# Nanobody substitutions against a PilZ domain-containing protein

The target is a PilZ domain-containing protein from Elstera cyanobacteriorum.

Target sequence: MAFSQRATRRYAGTANTPYNRHDKRYRDPVLRLDIGGRLYDTEDWGLGGFRVAGFRAPFTVGDHIDGIILNDTGSPAGRFTVQLVSTGGADTPARFRFHQLSDAAFELLQGYVLRPQ

Starting nanobody, numbered sequentially along the chain: QVQLVESGGGLVQAGGSLRLSCAASGFISDDYEIAWYRQAPGKEREWVAAINFKTGTIRYADSVKGRFTISRDNAKNTVYLQMNSLKPEDTAVYYCNVIEKIAPGIWERYWGQGTQVTVSA

This is the structural model for those sequences.
Amino acid sequence: MAFSQRATRRYAGTANTPYNRHDKRYRDPVLRLDIGGRLYDTEDWGLGGFRVAGFRAPFTVGDHIDGIILNDTGSPAGRFTVQLVSTGGADTPARFRFHQLSDAAFELLQGYVLRPQ
Amino acid sequence: QVQLVESGGGLVQAGGSLRLSCAASGFISDDYEIAWYRQAPGKEREWVAAINFKTGTIRYADSVKGRFTISRDNAKNTVYLQMNSLKPEDTAVYYCNVIEKIAPGIWERYWGQGTQVTVSA
């Protein structure tokens, strides 16, 4: 399996439309994400971003953070950058908005969106 | 908090065998997986084999099935990788890796320092 390492402009669509009715959110499949060196299972996600519970890290709302989607063996399946939108709390997931998705990350997520799972 | 110590690497001729060990300590939960990865010069790190300590499930990459065997000591957090029928293509630094569940939906990943395996033709 080979993934593109080239940066992509996929984010531009979500940045130019603050709201996208076609950005459905998915609880399944659960994605495993490496964010700042710690691994998180998604509460939900869509092409515009994701939420994770229990996020505790030294980041401030508005920060841009590099991350990685991992495959089922724990190897990188796609790279991204996100903006932290809200840190959440004990009962509220933290919310992230994609800033950039690599070609591999976008294709992975779009593949899940287009297939019944 | 989790500490990993690999050992058992070395130089061996093609067709030979080596046994790698990964001793792990400092777990805070019983839900973790220990895996071997390897990285050849100029290549990306690749997953080789894993054993999930909670479920007992063992998995292998296709490239090593039938030649490598992952196992664990019954009472310990030590994992072994028995590597038989070694080929020059198996030359790499082998890394032990742990993924430990530390809270619902939150996992910590730990890497060892690596141990060199060199297989001469």
């Amino acid at each position: 399996m080979a993934f593109s390492q080239r940066a992509t402009r996929r984010y531009a669509g979500t940045a130019n439309t603050p709201y996208n009715r076609h950005d459905k959110r998915y609880r399944d499949p659960v994605l495993r994400l490496d964010i700042g060196g710690r691994l998180y299972d998604t509460e939900d996600w869509g092409l515009g971003g994701f939420r994770v519970a229990g996020f505790r890290a030294p980041f401030t709302v508005g920060d841009h953070i590099d991350g990685i989607i991992l495959n089922d063996t724990g190897s990188p399946a796609g790279r991204f950058t996100v903006q932290l939108v809200s840190t959440g709390g004990a009962d509220t997931p933290a919310r992230f908005r994609f800033h950039q998705l690599s070609d591999a990350a976008f294709e992975l997520l779009q593949g899940y969106v287009l297939r019944p799972q | 908090q989790v500490q990993l110590v690999e050992s058992g690497g070395g130089l061996v001729q093609a067709g030979g065998s080596l046994r790698l060990s990964c001793a792990a300590s400092g777990f805070i939960s019983d839900d973790y997986e220990i895996a071997w990865y390897r990285q050849a010069p100029g290549k990306e790190r690749e997953w080789v084999a894993a054993i999930n300590f909670k479920t007992g499930t063992i998995r292998y990459a296709d490239s090593v099935k039938g030649r490598f065997t992952i196992s664990r000591d019954n009472a310990k957090n030590t994992v072994y990788l028995q590597m038989n029928s070694l080929k020059p293509e198996d030359t790499a630094v082998y890394y032990c890796n742990v993924i430990e569940k530390i809270a619902p939906g939150i996992w910590e990943r730990y890497w060892g320092q690596g141990t060199q395996v060199t297989v001469s033709a």

None of these binders has been made or assayed; all structures and binding outcomes are computed.

## The CDR3 tip and target D41

What does I102V+G105N do? In the binder's CDR3, I102 rests against target R38, and G105 shares a backbone hydrogen bond with target D41.

Prediction: Computed binding goes down sharply from the start. The variant cannot be placed reliably on the target, and either substitution could be responsible.

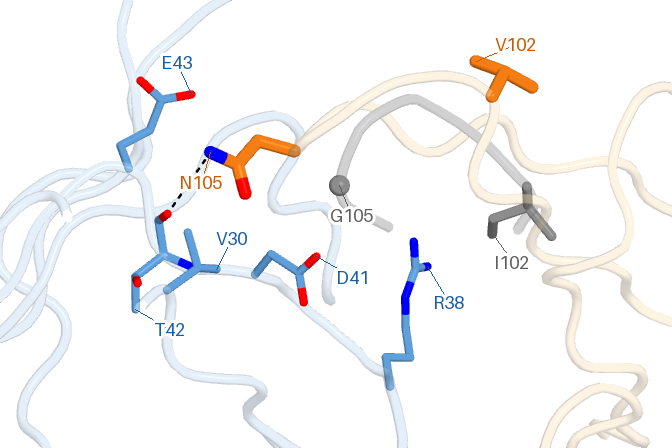
I102V+G105N near target R38 and D41, with old side chains gray, new ones orange and target residues blue. Each close-up shows one of several predicted models, with close polar atoms joined by dashes; only those that persist from model to model count as bonds in the text.

What about G105N alone, at that same backbone bond to target D41?

Prediction: Again the loss is large, with no dependable binding geometry. This substitution is enough to harm the starting sequence, which remains the working design.

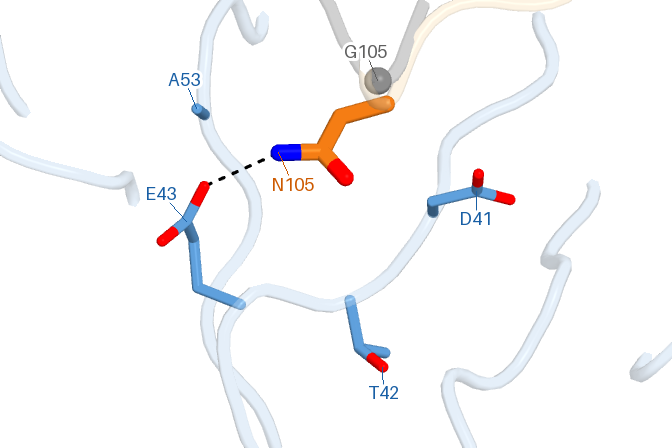
G105N beside target D41, T42, E43 and A53.

## CDR1 and CDR2

How does E33N+F53I+G105N fare? Binder G105 bonds to target D41, while neither E33 in CDR1 nor F53 in CDR2 touches the target consistently.

Prediction: It outperforms the start in silico and becomes the working design. Binder N33 hydrogen-bonds to target R32 and lies against T73, and binder N105 keeps the backbone bond. The nanobody shifts: its framework W47 moves from target T73 to S75 and P76, and its Y37 and R59 lose hydrogen bonds to that loop's backbone. Removing a negative charge near target D72 may help, though no substitution is isolated. Evidently the cost of G105N depends on context.

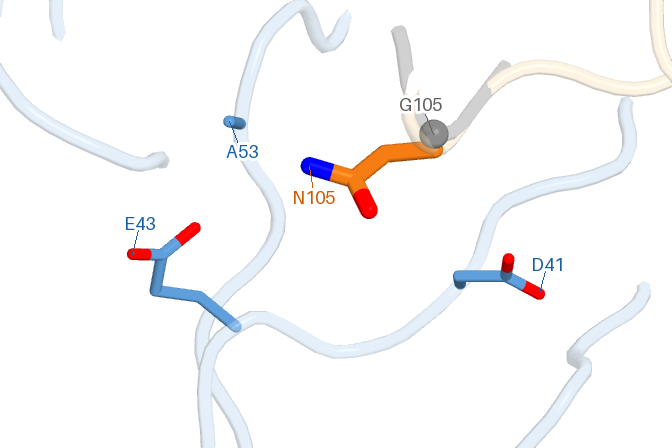
G105N with target D41, E43 and A53.

Does I34M matter, given that I34 in CDR1 has no lasting contact with the target?

Prediction: The variant is predicted to bind more tightly, and M34 is carried forward. Methionine makes no steady contact either, so the interface offers no explanation; an effect on the nanobody's internal packing is possible.

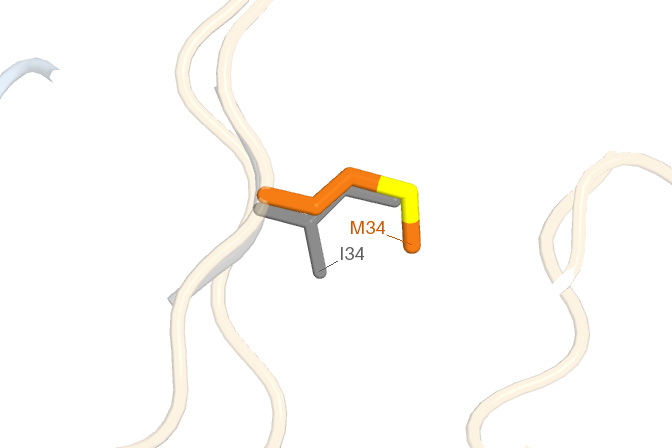
I34M, with no target residue close enough to draw.

What follows from A50L, where the CDR2 alanine just grazes target T73 and S75?

Prediction: A large predicted loss. Leucine reaches target T73, but the binder shifts and its N33 loses hold of target R32, D72 and T73. The extra bulk probably forces a different fit.

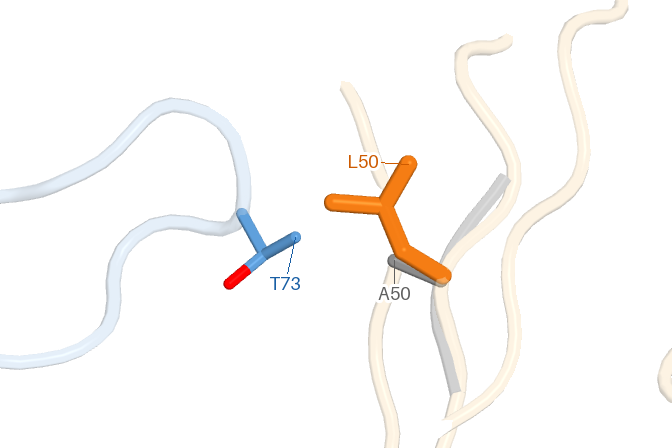
A50L near target T73, with the old binder laid onto the new pose.

## Charged contacts and their neighbors

How does R59L+I106M compare? R59 in CDR2 forms a salt bridge with target D72 and lies along N71 and T73. I106 in CDR3 only brushes target L39, Y40, G54 and R56.

Prediction: It scores far below the working design and yields no trustworthy complex. Leucine cannot form the salt bridge, a plausible cause, but I106M may contribute.

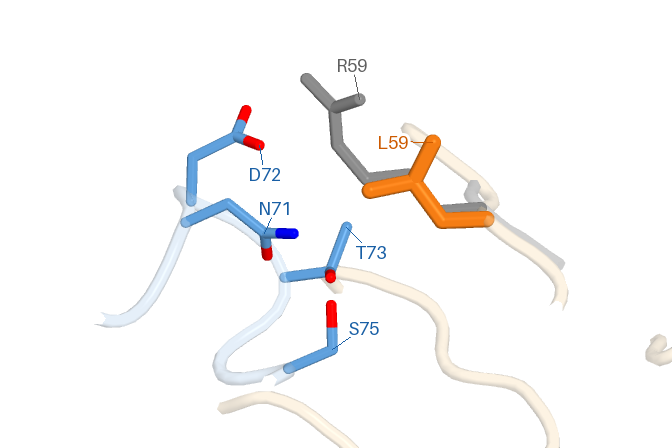
R59L beside target N71, D72, T73 and S75.

What happens with R109F, which puts an aromatic ring where a CDR3 arginine pairs with target D34?

Prediction: Computed binding drops steeply, and the nanobody's placement becomes uncertain. Phenylalanine offers the aspartate neither charge nor hydrogen bonds, which likely accounts for the loss.

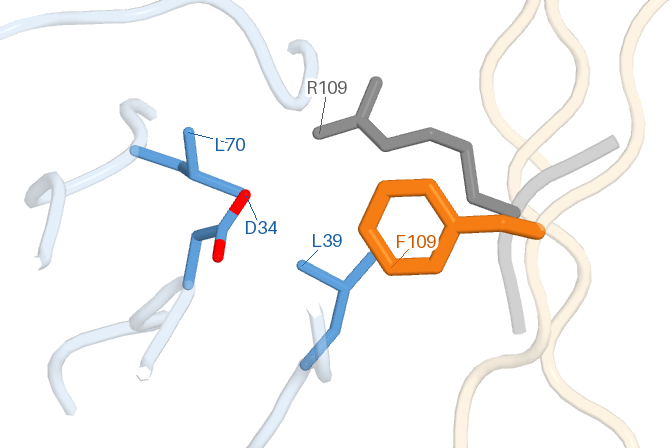
R109F near target D34, L39 and L70, with the variant laid onto the earlier design's pose.

Where does N33I+N105G+I106V land? Binder N33 hydrogen-bonds to target R32 and the D72 backbone and touches T73. Binder N105 holds the backbone of target D41, and binder I106 makes only glancing contacts.

Prediction: It underperforms badly in silico. Binder I33 still meets target T73, G105 keeps its backbone bond, and V106 settles against target Y40. However, isoleucine cannot make asparagine's side-chain hydrogen bonds. Binder W47 also loses its bond to target S75, and binder K101 its salt bridge to target D41. These polar losses may together explain the result.

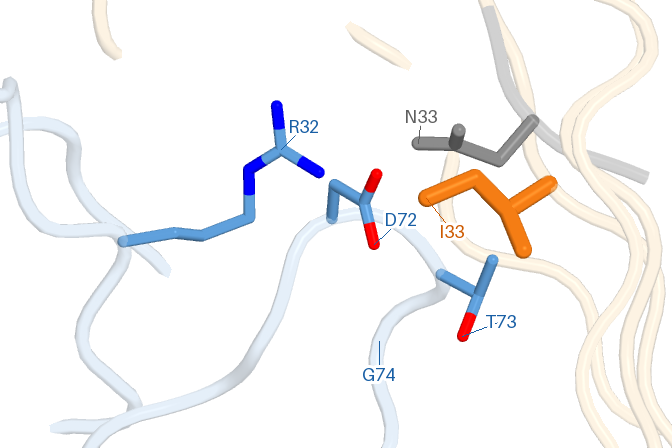
N33I among target R32, D72, T73 and G74.

And I106V by itself, shortening the side chain that skims target L39, Y40, G54 and R56?

Prediction: This variant is predicted to bind more weakly. Valine makes no steady contact, binder K101 loses its bridge to target D41, and binder W107 loses its backbone bond to target L39. Isoleucine may help position its CDR3 neighbors despite touching so little itself.

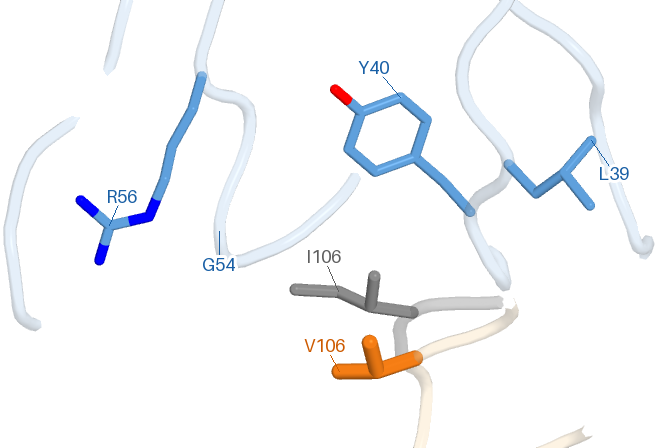
I106V with target L39, Y40, G54 and R56.

What comes of T57V+R109K? T57 in CDR2 sits against target T73, and binder R109 bridges to target D34.

Prediction: Computed binding falls a long way. Yet V57 still contacts target T73, and K109 keeps the bridge while touching target L39. Hydrogen bonds disappear elsewhere, from binder N33 to target D72 and from binder W107 to target L39. Preserving size at one site and charge at the other seems insufficient, though the two effects cannot be separated.

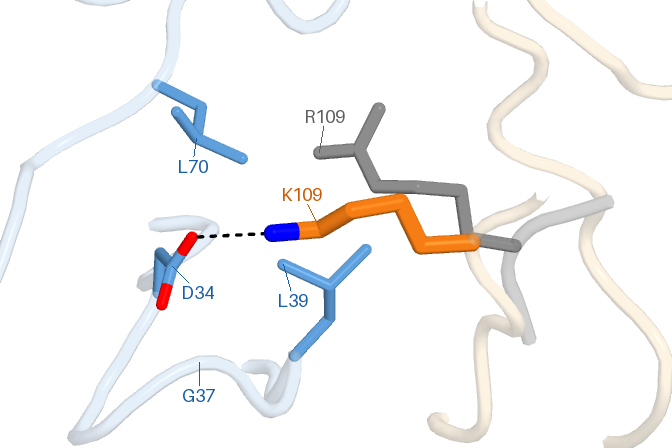
R109K near target D34, G37, L39 and L70.

## The target strand at L39 and the loop at T73

What does W107Q change? This CDR3 tryptophan lies across target R32, L39, Y40 and D41, pairing its backbone with L39 and hydrogen-bonding to D41.

Prediction: The variant scores well below the working design. Glutamine hydrogen-bonds to target R32 and D41 and touches L39, but binder N33 loses its hydrogen bonds and binder K101 its salt bridge. Polar contacts apparently cannot replace the broad ring.

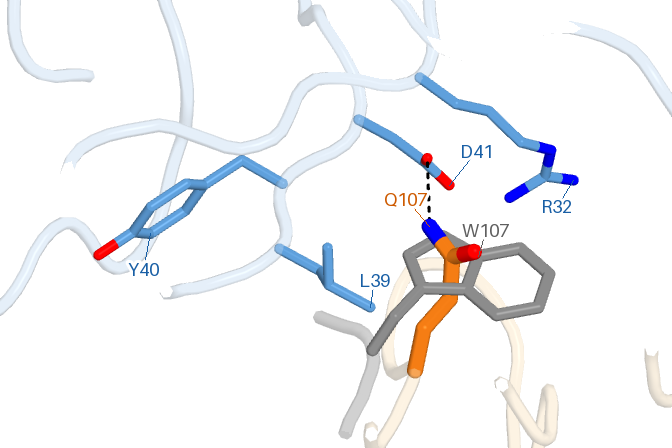
W107Q against target R32, L39, Y40 and D41.

How about A50V, a smaller step than leucine from the alanine that lightly touches target T73 and S75?

Prediction: Another large predicted loss. Valine finds no steady contact, the binder shifts, and its N33 again lets go of target R32, D72 and T73. With both larger residues displacing the nanobody, this position appears to have little spare room.

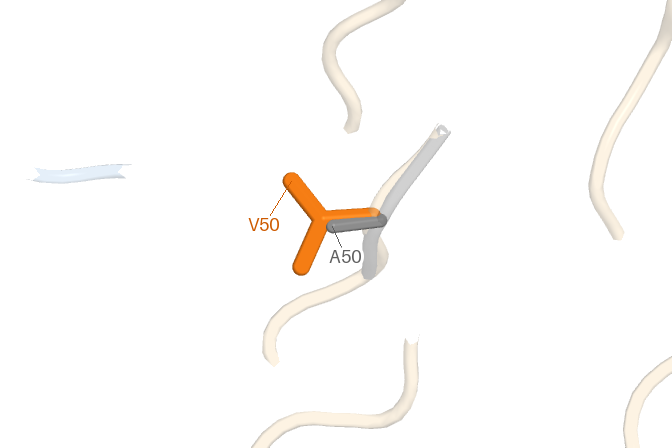
A50V, with the old binder laid onto the new pose and no target residue near enough to draw.

What is the effect of K101R+R109E? In CDR3, K101 forms a salt bridge with target D41, and R109 forms one with target D34.

Prediction: Modelled binding is far weaker, and no reliable arrangement emerges. Glutamate would face target D34 with a like charge, so repulsion is a reasonable guess, although K101R is not examined alone.

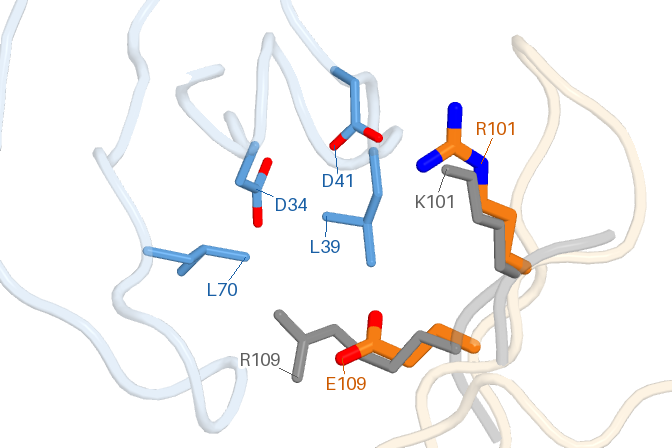
K101R+R109E near target D34, L39 and D41, with the variant laid onto the earlier design's pose.

What if W107M places a flexible, nonpolar side chain where tryptophan covers target R32, L39, Y40 and D41?

Prediction: It underperforms by a wide margin in silico. Methionine touches the same residues but lacks tryptophan's hydrogen bonds. Binder N33 loses its bonds too, binder I99 leaves target G74, and binder K101 ends up near the like-charged target R32. Nonpolar contact alone seems inadequate.

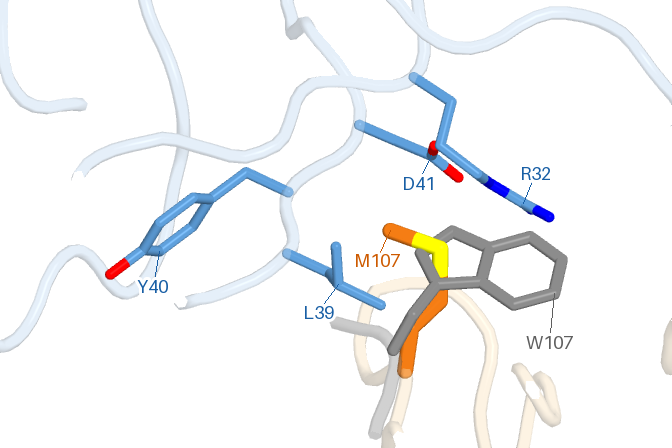
W107M beside target R32, L39, Y40 and D41.

And W107D, which swaps the ring on that same patch for a short acid?

Prediction: Computed binding goes far down, leaving no credible placement. Aspartate could in principle pair with target R32, but it probably covers too little of target L39 and may repel D41.

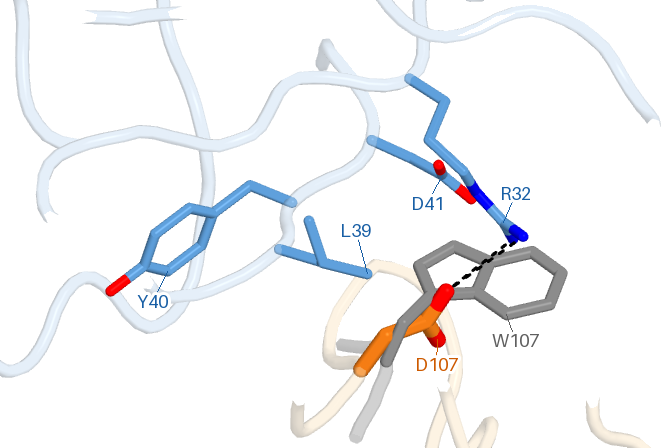
W107D with target R32, L39, Y40 and D41.

## CDR2 position 52 and the CDR3 tip

How does N52S+N105G+I106V perform? N52 in CDR2 hydrogen-bonds to the backbone of target D72 and touches T73. Binder N105 pairs with target D41, and binder I106 grazes the patch around target Y40.

Prediction: It scores below the working design. S52 keeps only the contact with target T73, G105 hardly reaches target D41, and V106 has no steady partner. Binder N33 trades its bonds for one to the target T73 backbone, and binder K101 loses its bridge. Since I106V alone also loses, the other substitutions' share is unclear.

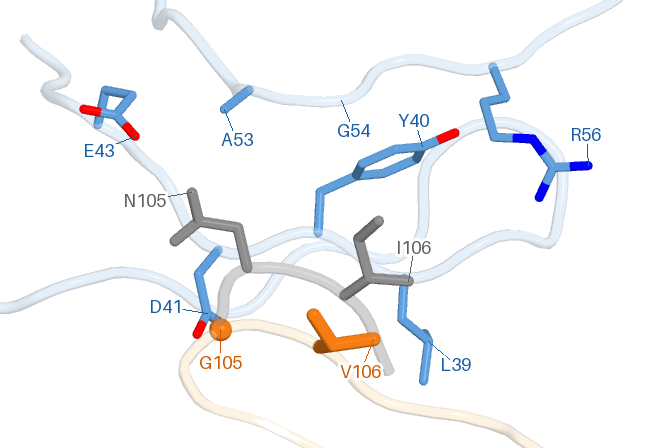
N105G+I106V near target Y40, D41, A53 and G54.

What about N52R+P104S? Binder N52 engages target D72 and T73, while P104 in CDR3 scarcely touches target D41.

Prediction: Computed binding goes up, and this becomes the working design. R52 rests on target T73, though near the like-charged target R32, and S104 still only grazes target D41. Binder N33 gains a hydrogen bond to the backbone of target T73, binder N105 gains one to that of target A53, and binder R109 meets target L39. These indirect gains may explain the result, but neither substitution can be credited alone.

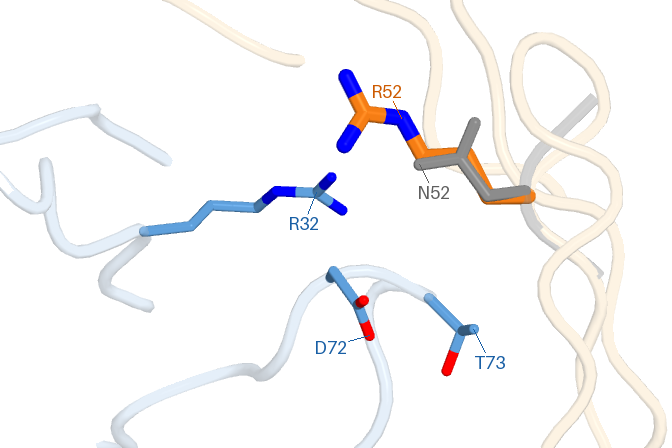
N52R with target R32, D72 and T73.

## The whole interface

The best design overall carries E33N+I34M+N52R+F53I+P104S+G105N. It is predicted to bind far more tightly than the start, with a confidently modelled interface.

Final sequence: QVQLVESGGGLVQAGGSLRLSCAASGFISDDYNMAWYRQAPGKEREWVAAIRIKTGTIRYADSVKGRFTISRDNAKNTVYLQMNSLKPEDTAVYYCNVIEKIASNIWERYWGQGTQVTVSA

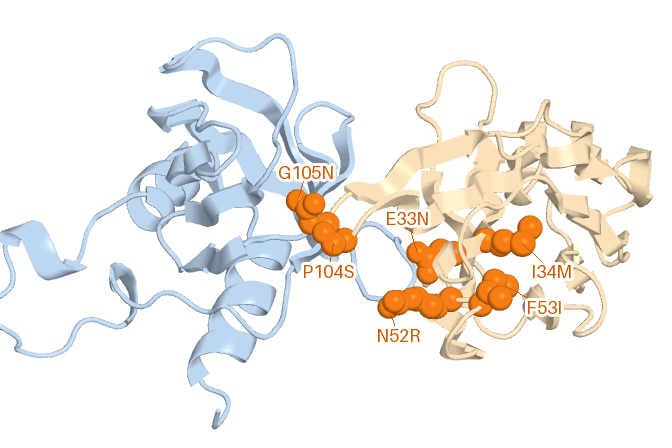
The final complex, with the target pale blue, the binder pale orange and side chains that differ from the start as orange spheres.

Along the target's strands, the predictions favor a CDR3 built around W107, whose ring offers both broad contact over target R32, L39 and D41 and a hydrogen bond. Positive side chains flank it, with binder K101 facing target D41 and binder R109 facing target D34. Nonpolar binder I99 and I106 meet target L39 and Y40, respectively.

At the target loop from N71 to P76, the favored binder has a neutral hydrogen-bonding N33, a small A50, an aromatic W47 against target S75 and P76, and a positive R59 opposite target D72. Binder T57 and R52 lie against target T73. Methionine is preferred to isoleucine at binder position 34 without any steady contact, whereas the other retained substitutions are supported only in their combinations.

The predictions argue against enlarging binder A50, shortening I106 to valine, removing the positive charge at 109, or adding G105N alone to the starting sequence. They also disfavor replacing W107, where polar, nonpolar and acidic alternatives all bring large losses in computed binding.